# Side-chain replacements in a minibinder against a Geomicrobium DinB-like protein

Target, a DinB-like domain-containing protein from Geomicrobium: MKKPFESFTQTIVEIERLQEFPEQDLVDPIEEGKWSIREIVAHLNAWDEQCLHNWLPDMKEGAVLEAFPEVEQFNKEQLQVREELGVKEIISAFTTDRRKLVHQLSTVDPEVRFTIGEGKREFSAESFAKMFAKHDQHHLEQIHTKLNDQ

Starting minibinder, 92 residues: MEEDEDGLEVSDDYVSVNIDGRRIVVEDEEDALEGVTMIAIDLSLEARKKLRRLLAHFFGLDDDELEEFVKDNFGDNIERAFVNAMEEVKNA

Modelled complex:
Amino acid sequence: MKKPFESFTQTIVEIERLQEFPEQDLVDPIEEGKWSIREIVAHLNAWDEQCLHNWLPDMKEGAVLEAFPEVEQFNKEQLQVREELGVKEIISAFTTDRRKLVHQLSTVDPEVRFTIGEGKREFSAESFAKMFAKHDQHHLEQIHTKLNDQ
Amino acid sequence: MEEDEDGLEVSDDYVSVNIDGRRIVVEDEEDALEGVTMIAIDLSLEARKKLRRLLAHFFGLDDDELEEFVKDNFGDNIERAFVNAMEEVKNA
């Protein structure tokens, strides 16, 4: 089994385990001036929805997918849209969407190559997933550091 | 093995940097490219500088060359996030 899909799927397990912690630990910022774990999961969910709705449907040979959004504005707006959701709701939304995303990515022909916006880097479904799996690992390390500091 | 004042460590097989107590390691081009787009948006300005130095060292590029390289691979919006990390001094 290819490592990027394994890591990308494993994030679901790590995020589901967050429900084992006191809610206070999940809603306090990981560090002063930074996101909470709740906000990190909301952020991961927002990018998964970007993938599901705006990138994955067009993954065909030679396609030029929609450009990456304005990153800082996208992150801010997507957290604002989710600000009224509880931790349990956000975890559930992430796990539901990530399962769907992993499944759909795995059905893309492995020989398909595409680019994103004006960028020239060619992606396959696998290299696309690997990019986001590395992003997951960065945030999982933040989460684990916060929870282990207790 | 060498480590400079920003925590950049260079060896024959990899380049790494310590960011907020975590060691980010790059062993090849795929590692470098796969990490830059999504990690940069979530780092502090100081941490983005360290990541930028790692990438510049790994690819042997100056600041302008690295920015163009990032833009060529990932487009304007990722490159802009990368550039913002480099421009803190102008606004201080």

The site combined a nonpolar patch (target W47, F68, V71, M131 and F132), several histidines (H43, H135, H138 and H139) and a basic edge (K120, R121, K130 and K134). Binder helix 1 and the following loop reached all three regions. Helix 3 met the target loop carrying R121, and helix 4 lay along target residues 68–71.

All structures were computed rather than measured, so every effect on binding described here is a prediction. Each candidate was compared with its parent, the best design at that point.

## Helix 1 and the contacts around it

The replacement I41N was disfavored by the calculation. In the parent, binder I41 packed against target W47 and V71, whereas the candidate could not be placed reliably on the target. A polar amide was probably a poor substitute for a branched hydrocarbon beside these nonpolar residues.

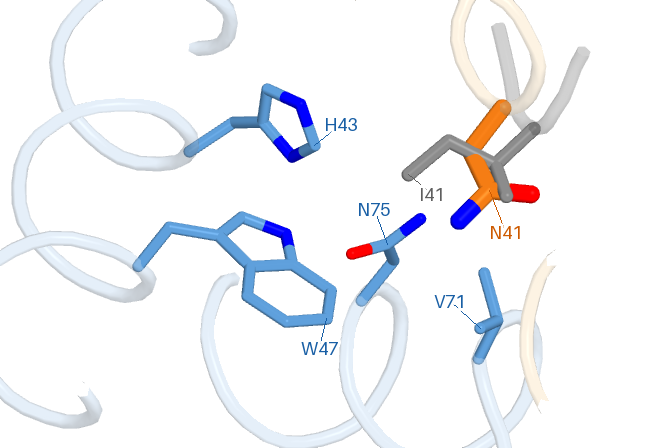
I41N overlaid on the parent's pose near target H43, W47, V71 and N75, with the old side chain gray, the new one orange and target residues blue. Throughout, dashed lines are the polar contacts of just the one model drawn; a bond that most other predictions lack is treated as absent in the text.

R48Q+I78V ranked lower than the parent. Binder R48 had formed a salt bridge with target E72, and binder I78 had rested on target F68. The pair removed a charge and shortened a nonpolar side chain, and no dependable binding mode emerged. The two effects could not be separated.

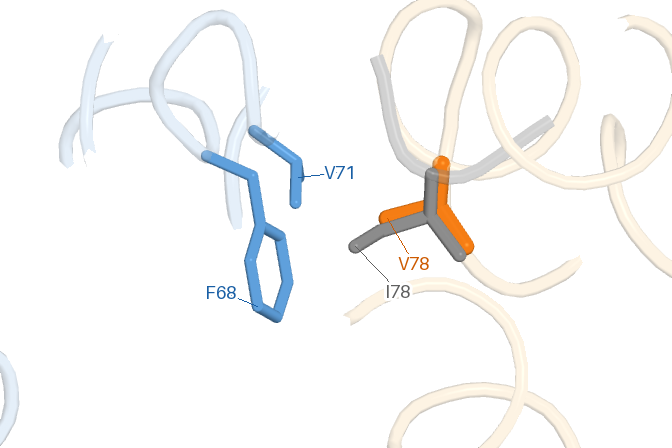
The I78V replacement beside target F68 and V71.

N73L left the ranking essentially unchanged and was not retained. Like asparagine, leucine lay against target R121 and hydrogen-bonded to it through the backbone, and it also bonded to the backbone of target K120. Gains elsewhere, including a salt bridge from binder D72 to target K120, may have offset losses such as the one from binder E30 to target R121.

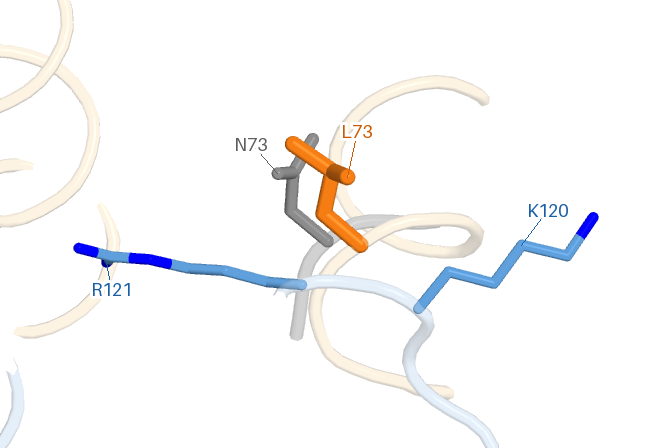
N73L with target K120 and R121.

With N77H, the modelled interface deteriorated. Binder N77, in helix 4, had hydrogen-bonded to the backbone of target F68 and packed against P69 and E70. The candidate's placement was uncertain, perhaps because the larger ring could not reproduce the amide's hydrogen-bond geometry.

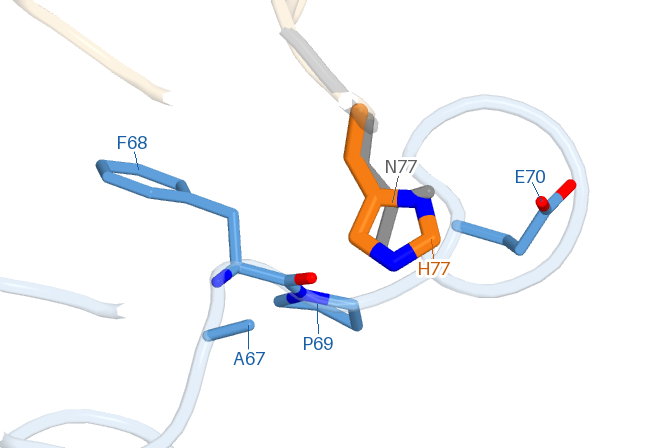
N77H beside target A67, F68, P69 and E70.

The calculation disfavored I41K. Isoleucine's packing on target W47 and V71 gave way to a poorly defined complex. Together with the asparagine result, this suggested that the position needed a nonpolar side chain.

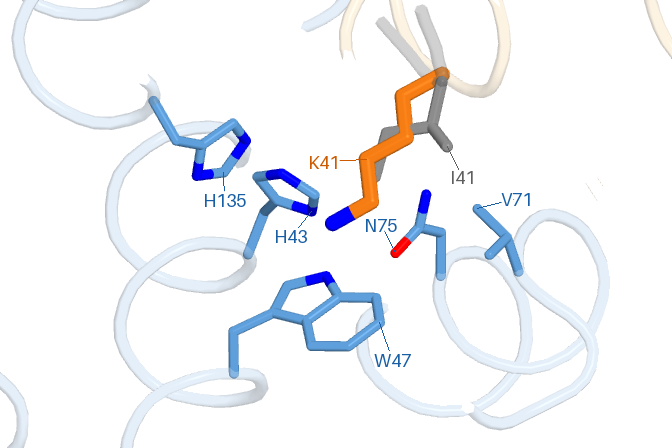
I41K overlaid on the parent's pose, with target H43, W47, V71, N75 and H135.

The L33E candidate ranked lower. Binder L33, in helix 1, had lain against target R121. Although glutamate could in principle pair with arginine, no reliable complex was obtained, suggesting that nonpolar contact with the arginine side chain was more useful here than an opposite charge.

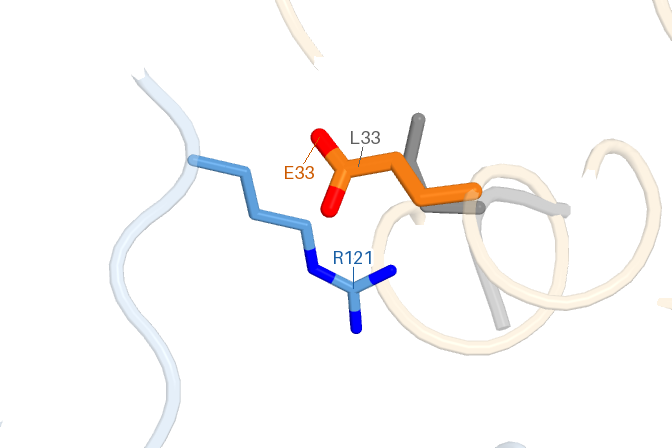
L33E next to target R121.

## The middle of helix 1

T37F was favored by the calculation and became the parent. Binder T37 had only grazed target M131, whereas phenylalanine packed against target F68, M131, F132 and H135. The ring probably filled a largely nonpolar space that threonine was too small to occupy. Nearby, binder L43 gained contact with target H138, and binder M38 lost contact with target H135.

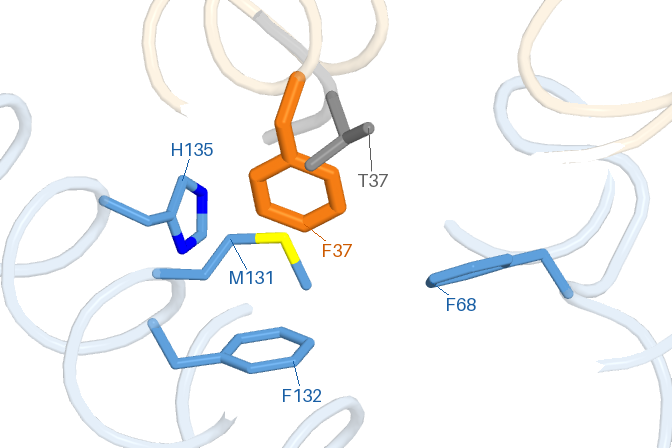
T37F among target F68, M131, F132 and H135.

The modelled interface improved greatly with E34D, which was carried forward. Binder E34 had formed a salt bridge with target K130 and packed on K130 and M131. Aspartate instead paired with target R121 and K134 while touching M131, so the shorter side chain appeared to position the same charge better. Binder D31 also gained a salt bridge to target K134, and binder M38 and D42 gained packing on target H135 and W35, respectively.

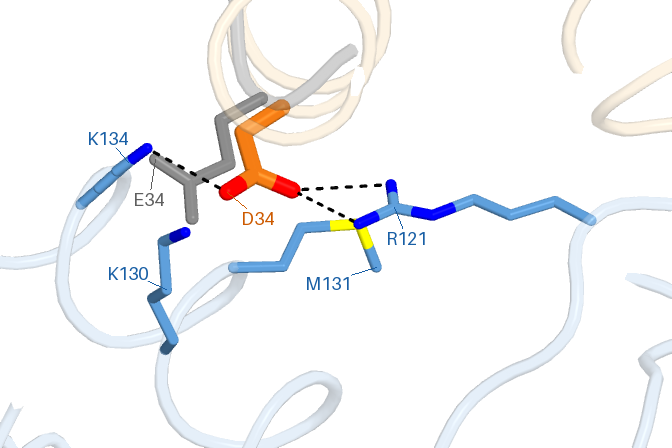
E34D with target R121, K130, M131 and K134.

## Helices 3 and 4, and strand 3

N73L, applied to the parent carrying F37 and D34, ranked lower. Its backbone hydrogen bonds to target K120 and R121 persisted, and both it and binder D72 gained contact with K120, while binder M38 lost its packing on target H135. These shifts did not clearly explain the decline.

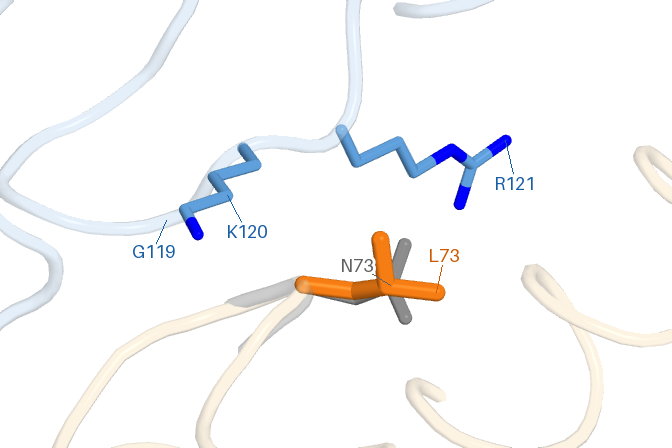
N73L alongside target G119, K120 and R121.

On its own, I78V was disfavored. Valine still touched target F68, as isoleucine had, and no other contact changed. Having one carbon fewer, it may have covered the aromatic ring less fully.

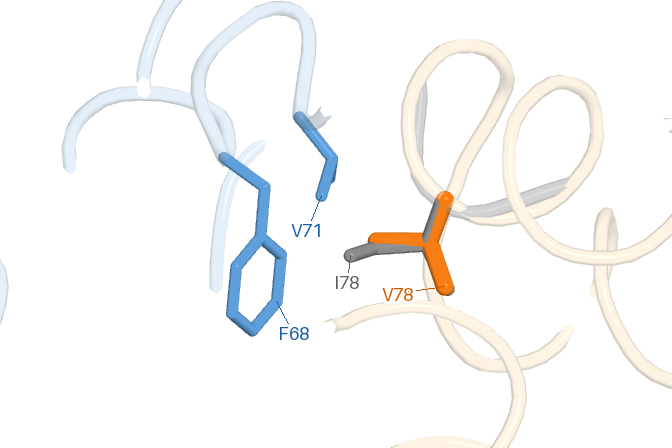
I78V near target F68 and V71.

R22Y+F59M ranked higher, and both replacements passed into the parent. Binder R22, in strand 3, had packed on target Q137, whereas tyrosine lay against target E141. Binder position 59, in helix 2, made no consistent target contact before or after, and binder M38 lost contact with target H135. The tyrosine ring may have offered a better packing surface, but an internal effect of methionine could not be excluded.

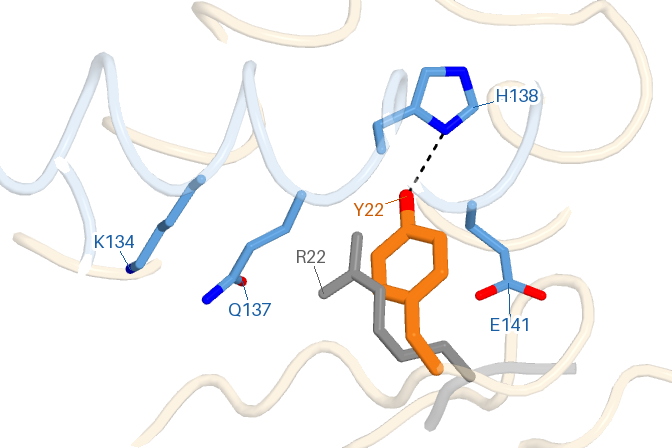
R22Y with target K134, Q137, H138 and E141.

## Helix 3 and the binder's loops

The modelled interface deteriorated sharply with L61M+N73L. Binder loop position 61 had no lasting target contact as either residue. L73 kept the backbone hydrogen bonds to target K120 and R121, and binder D72 gained a salt bridge to K120. However, binder S44 lost its backbone hydrogen bond to target H138, and binder F74 separated from target M131. This candidate alone could not assign the decline to either replacement.

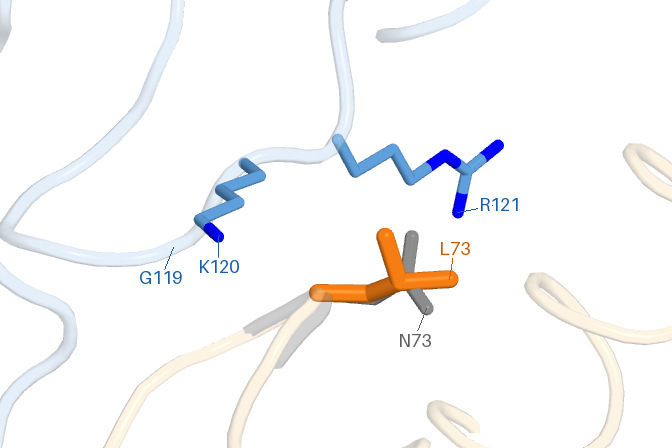
The N73L replacement of L61M+N73L, with target G119, K120 and R121.

L43P ranked below the parent. Binder L43, in the loop after helix 1, had packed on target H138, whereas proline touched target W35. Its neighbors D42 and S44 lost contacts with target H139 and H138, respectively, although binder R80 gained a salt bridge to target E70. Proline's constrained backbone plausibly turned the loop away from the histidines.

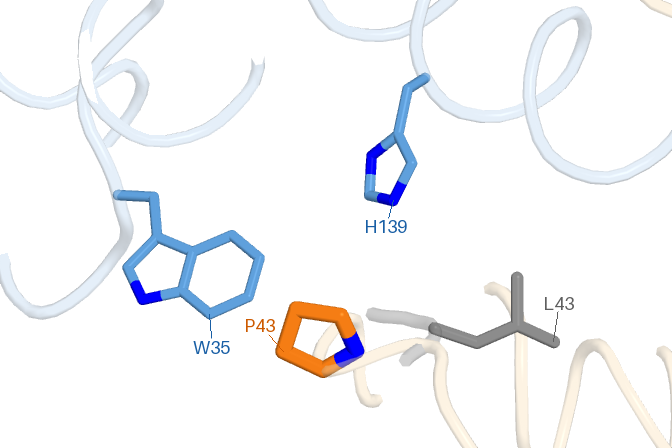
L43P with target W35 and H139, the parent overlaid on the candidate's pose.

As a single replacement in the parent carrying Y22 and M59, N73L was strongly disfavored. Its backbone bonds to target K120 and R121 survived, but binder S44 and F74 again lost their contacts with target H138 and M131. Gains, including hydrogen bonds from binder D42 to target H43 and H135, did not compensate. A large decline therefore did not require L61M, and leucine's cost seemed to depend on the surrounding design.

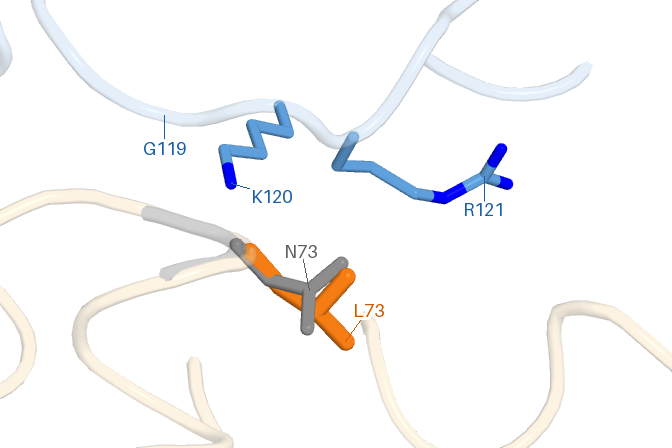
N73L against target G119, K120 and R121.

S44D made no appreciable difference to the ranking, and serine was kept. The backbone hydrogen bond from binder S44 to target H138 gave way to marginal contact with target K34, H138 and Q142. That bond alone was thus unlikely to explain the preceding declines.

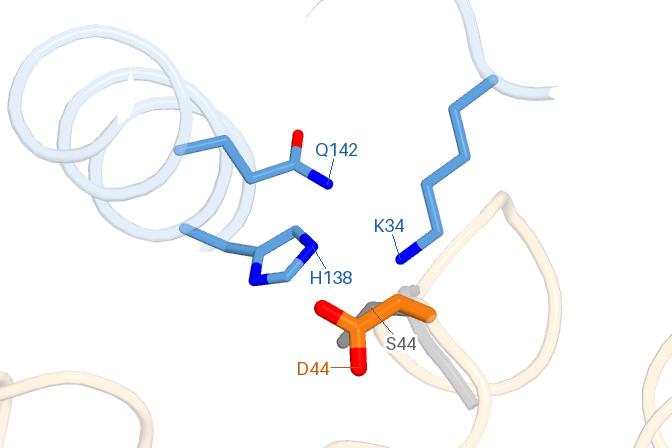
S44D near target K34, H138 and Q142.

## Packing beside target R121 and K134

The calculation disfavored F74W. Binder F74, in helix 3, had packed on target F68, R121 and M131, and tryptophan kept these partners while adding F123. However, binder N73 lost its packing on target R121, and binder S44 lost its bond to target H138. The bulkier ring may have shifted the binder out of its earlier fit.

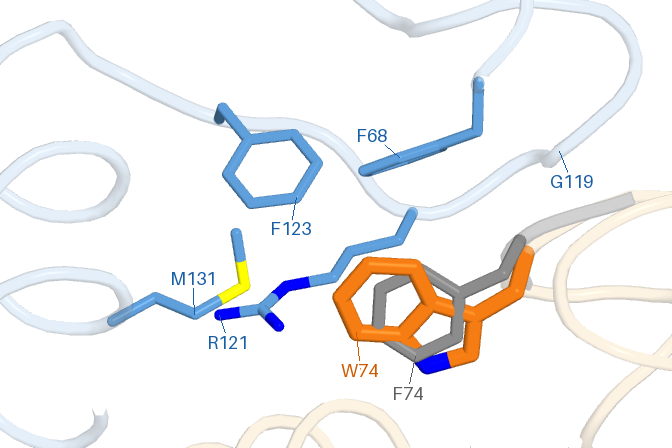
F74W among target F68, G119, R121, F123 and M131.

M38R ranked far lower than the parent. Binder M38, in helix 1, had rested against target K134, and the candidate had no well-defined position on the target. A positive charge beside that lysine probably introduced repulsion where methionine had offered neutral packing.

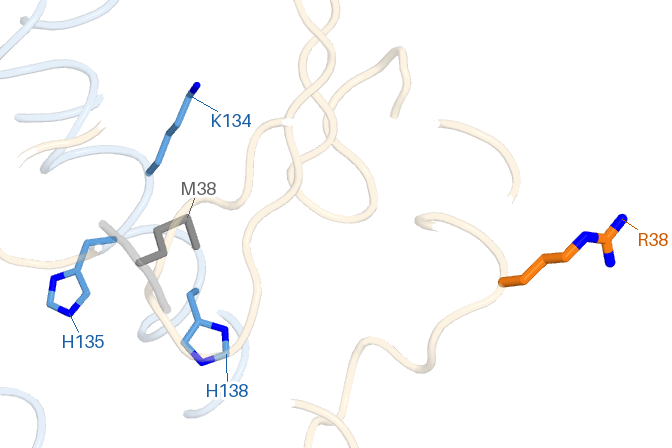
M38R overlaid on the parent's pose, with target K134, H135 and H138.

## The whole interface

The best design carried R22Y+E34D+T37F+F59M, ranked far higher than the starting binder and had a confidently predicted interface.

Its sequence: MEEDEDGLEVSDDYVSVNIDGYRIVVEDEEDALDGVFMIAIDLSLEARKKLRRLLAHFMGLDDDELEEFVKDNFGDNIERAFVNAMEEVKNA

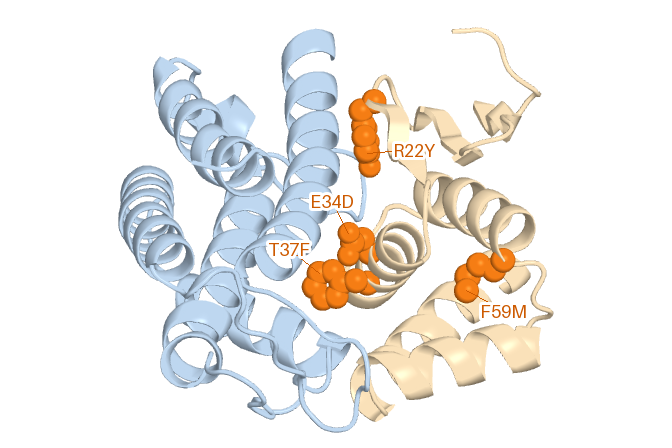
The final complex, with the target pale blue, the binder pale orange and side chains that differ from the start as orange spheres.

The predictions favored a nonpolar face on binder helix 1: an aromatic ring at 37 against target F68, M131 and F132, isoleucine at 41 against target W47 and V71, and uncharged L33 and M38 against target R121 and K134. Alongside it, they favored a short acidic side chain at 34, paired with those same basic residues. Elsewhere in the binder, they preferred F74 and I78 around target F68, and asparagine at 73 and 77 along the target loops. Binder Y22 and M59 were supported only as a pair.

The calculation disfavored polar or charged residues at binder position 41, a negative charge at 33, a positive charge at 38 and proline at 43. It also disfavored larger side chains at 74 and 77, a smaller one at 78 and, once F37 and D34 were present, leucine at 73.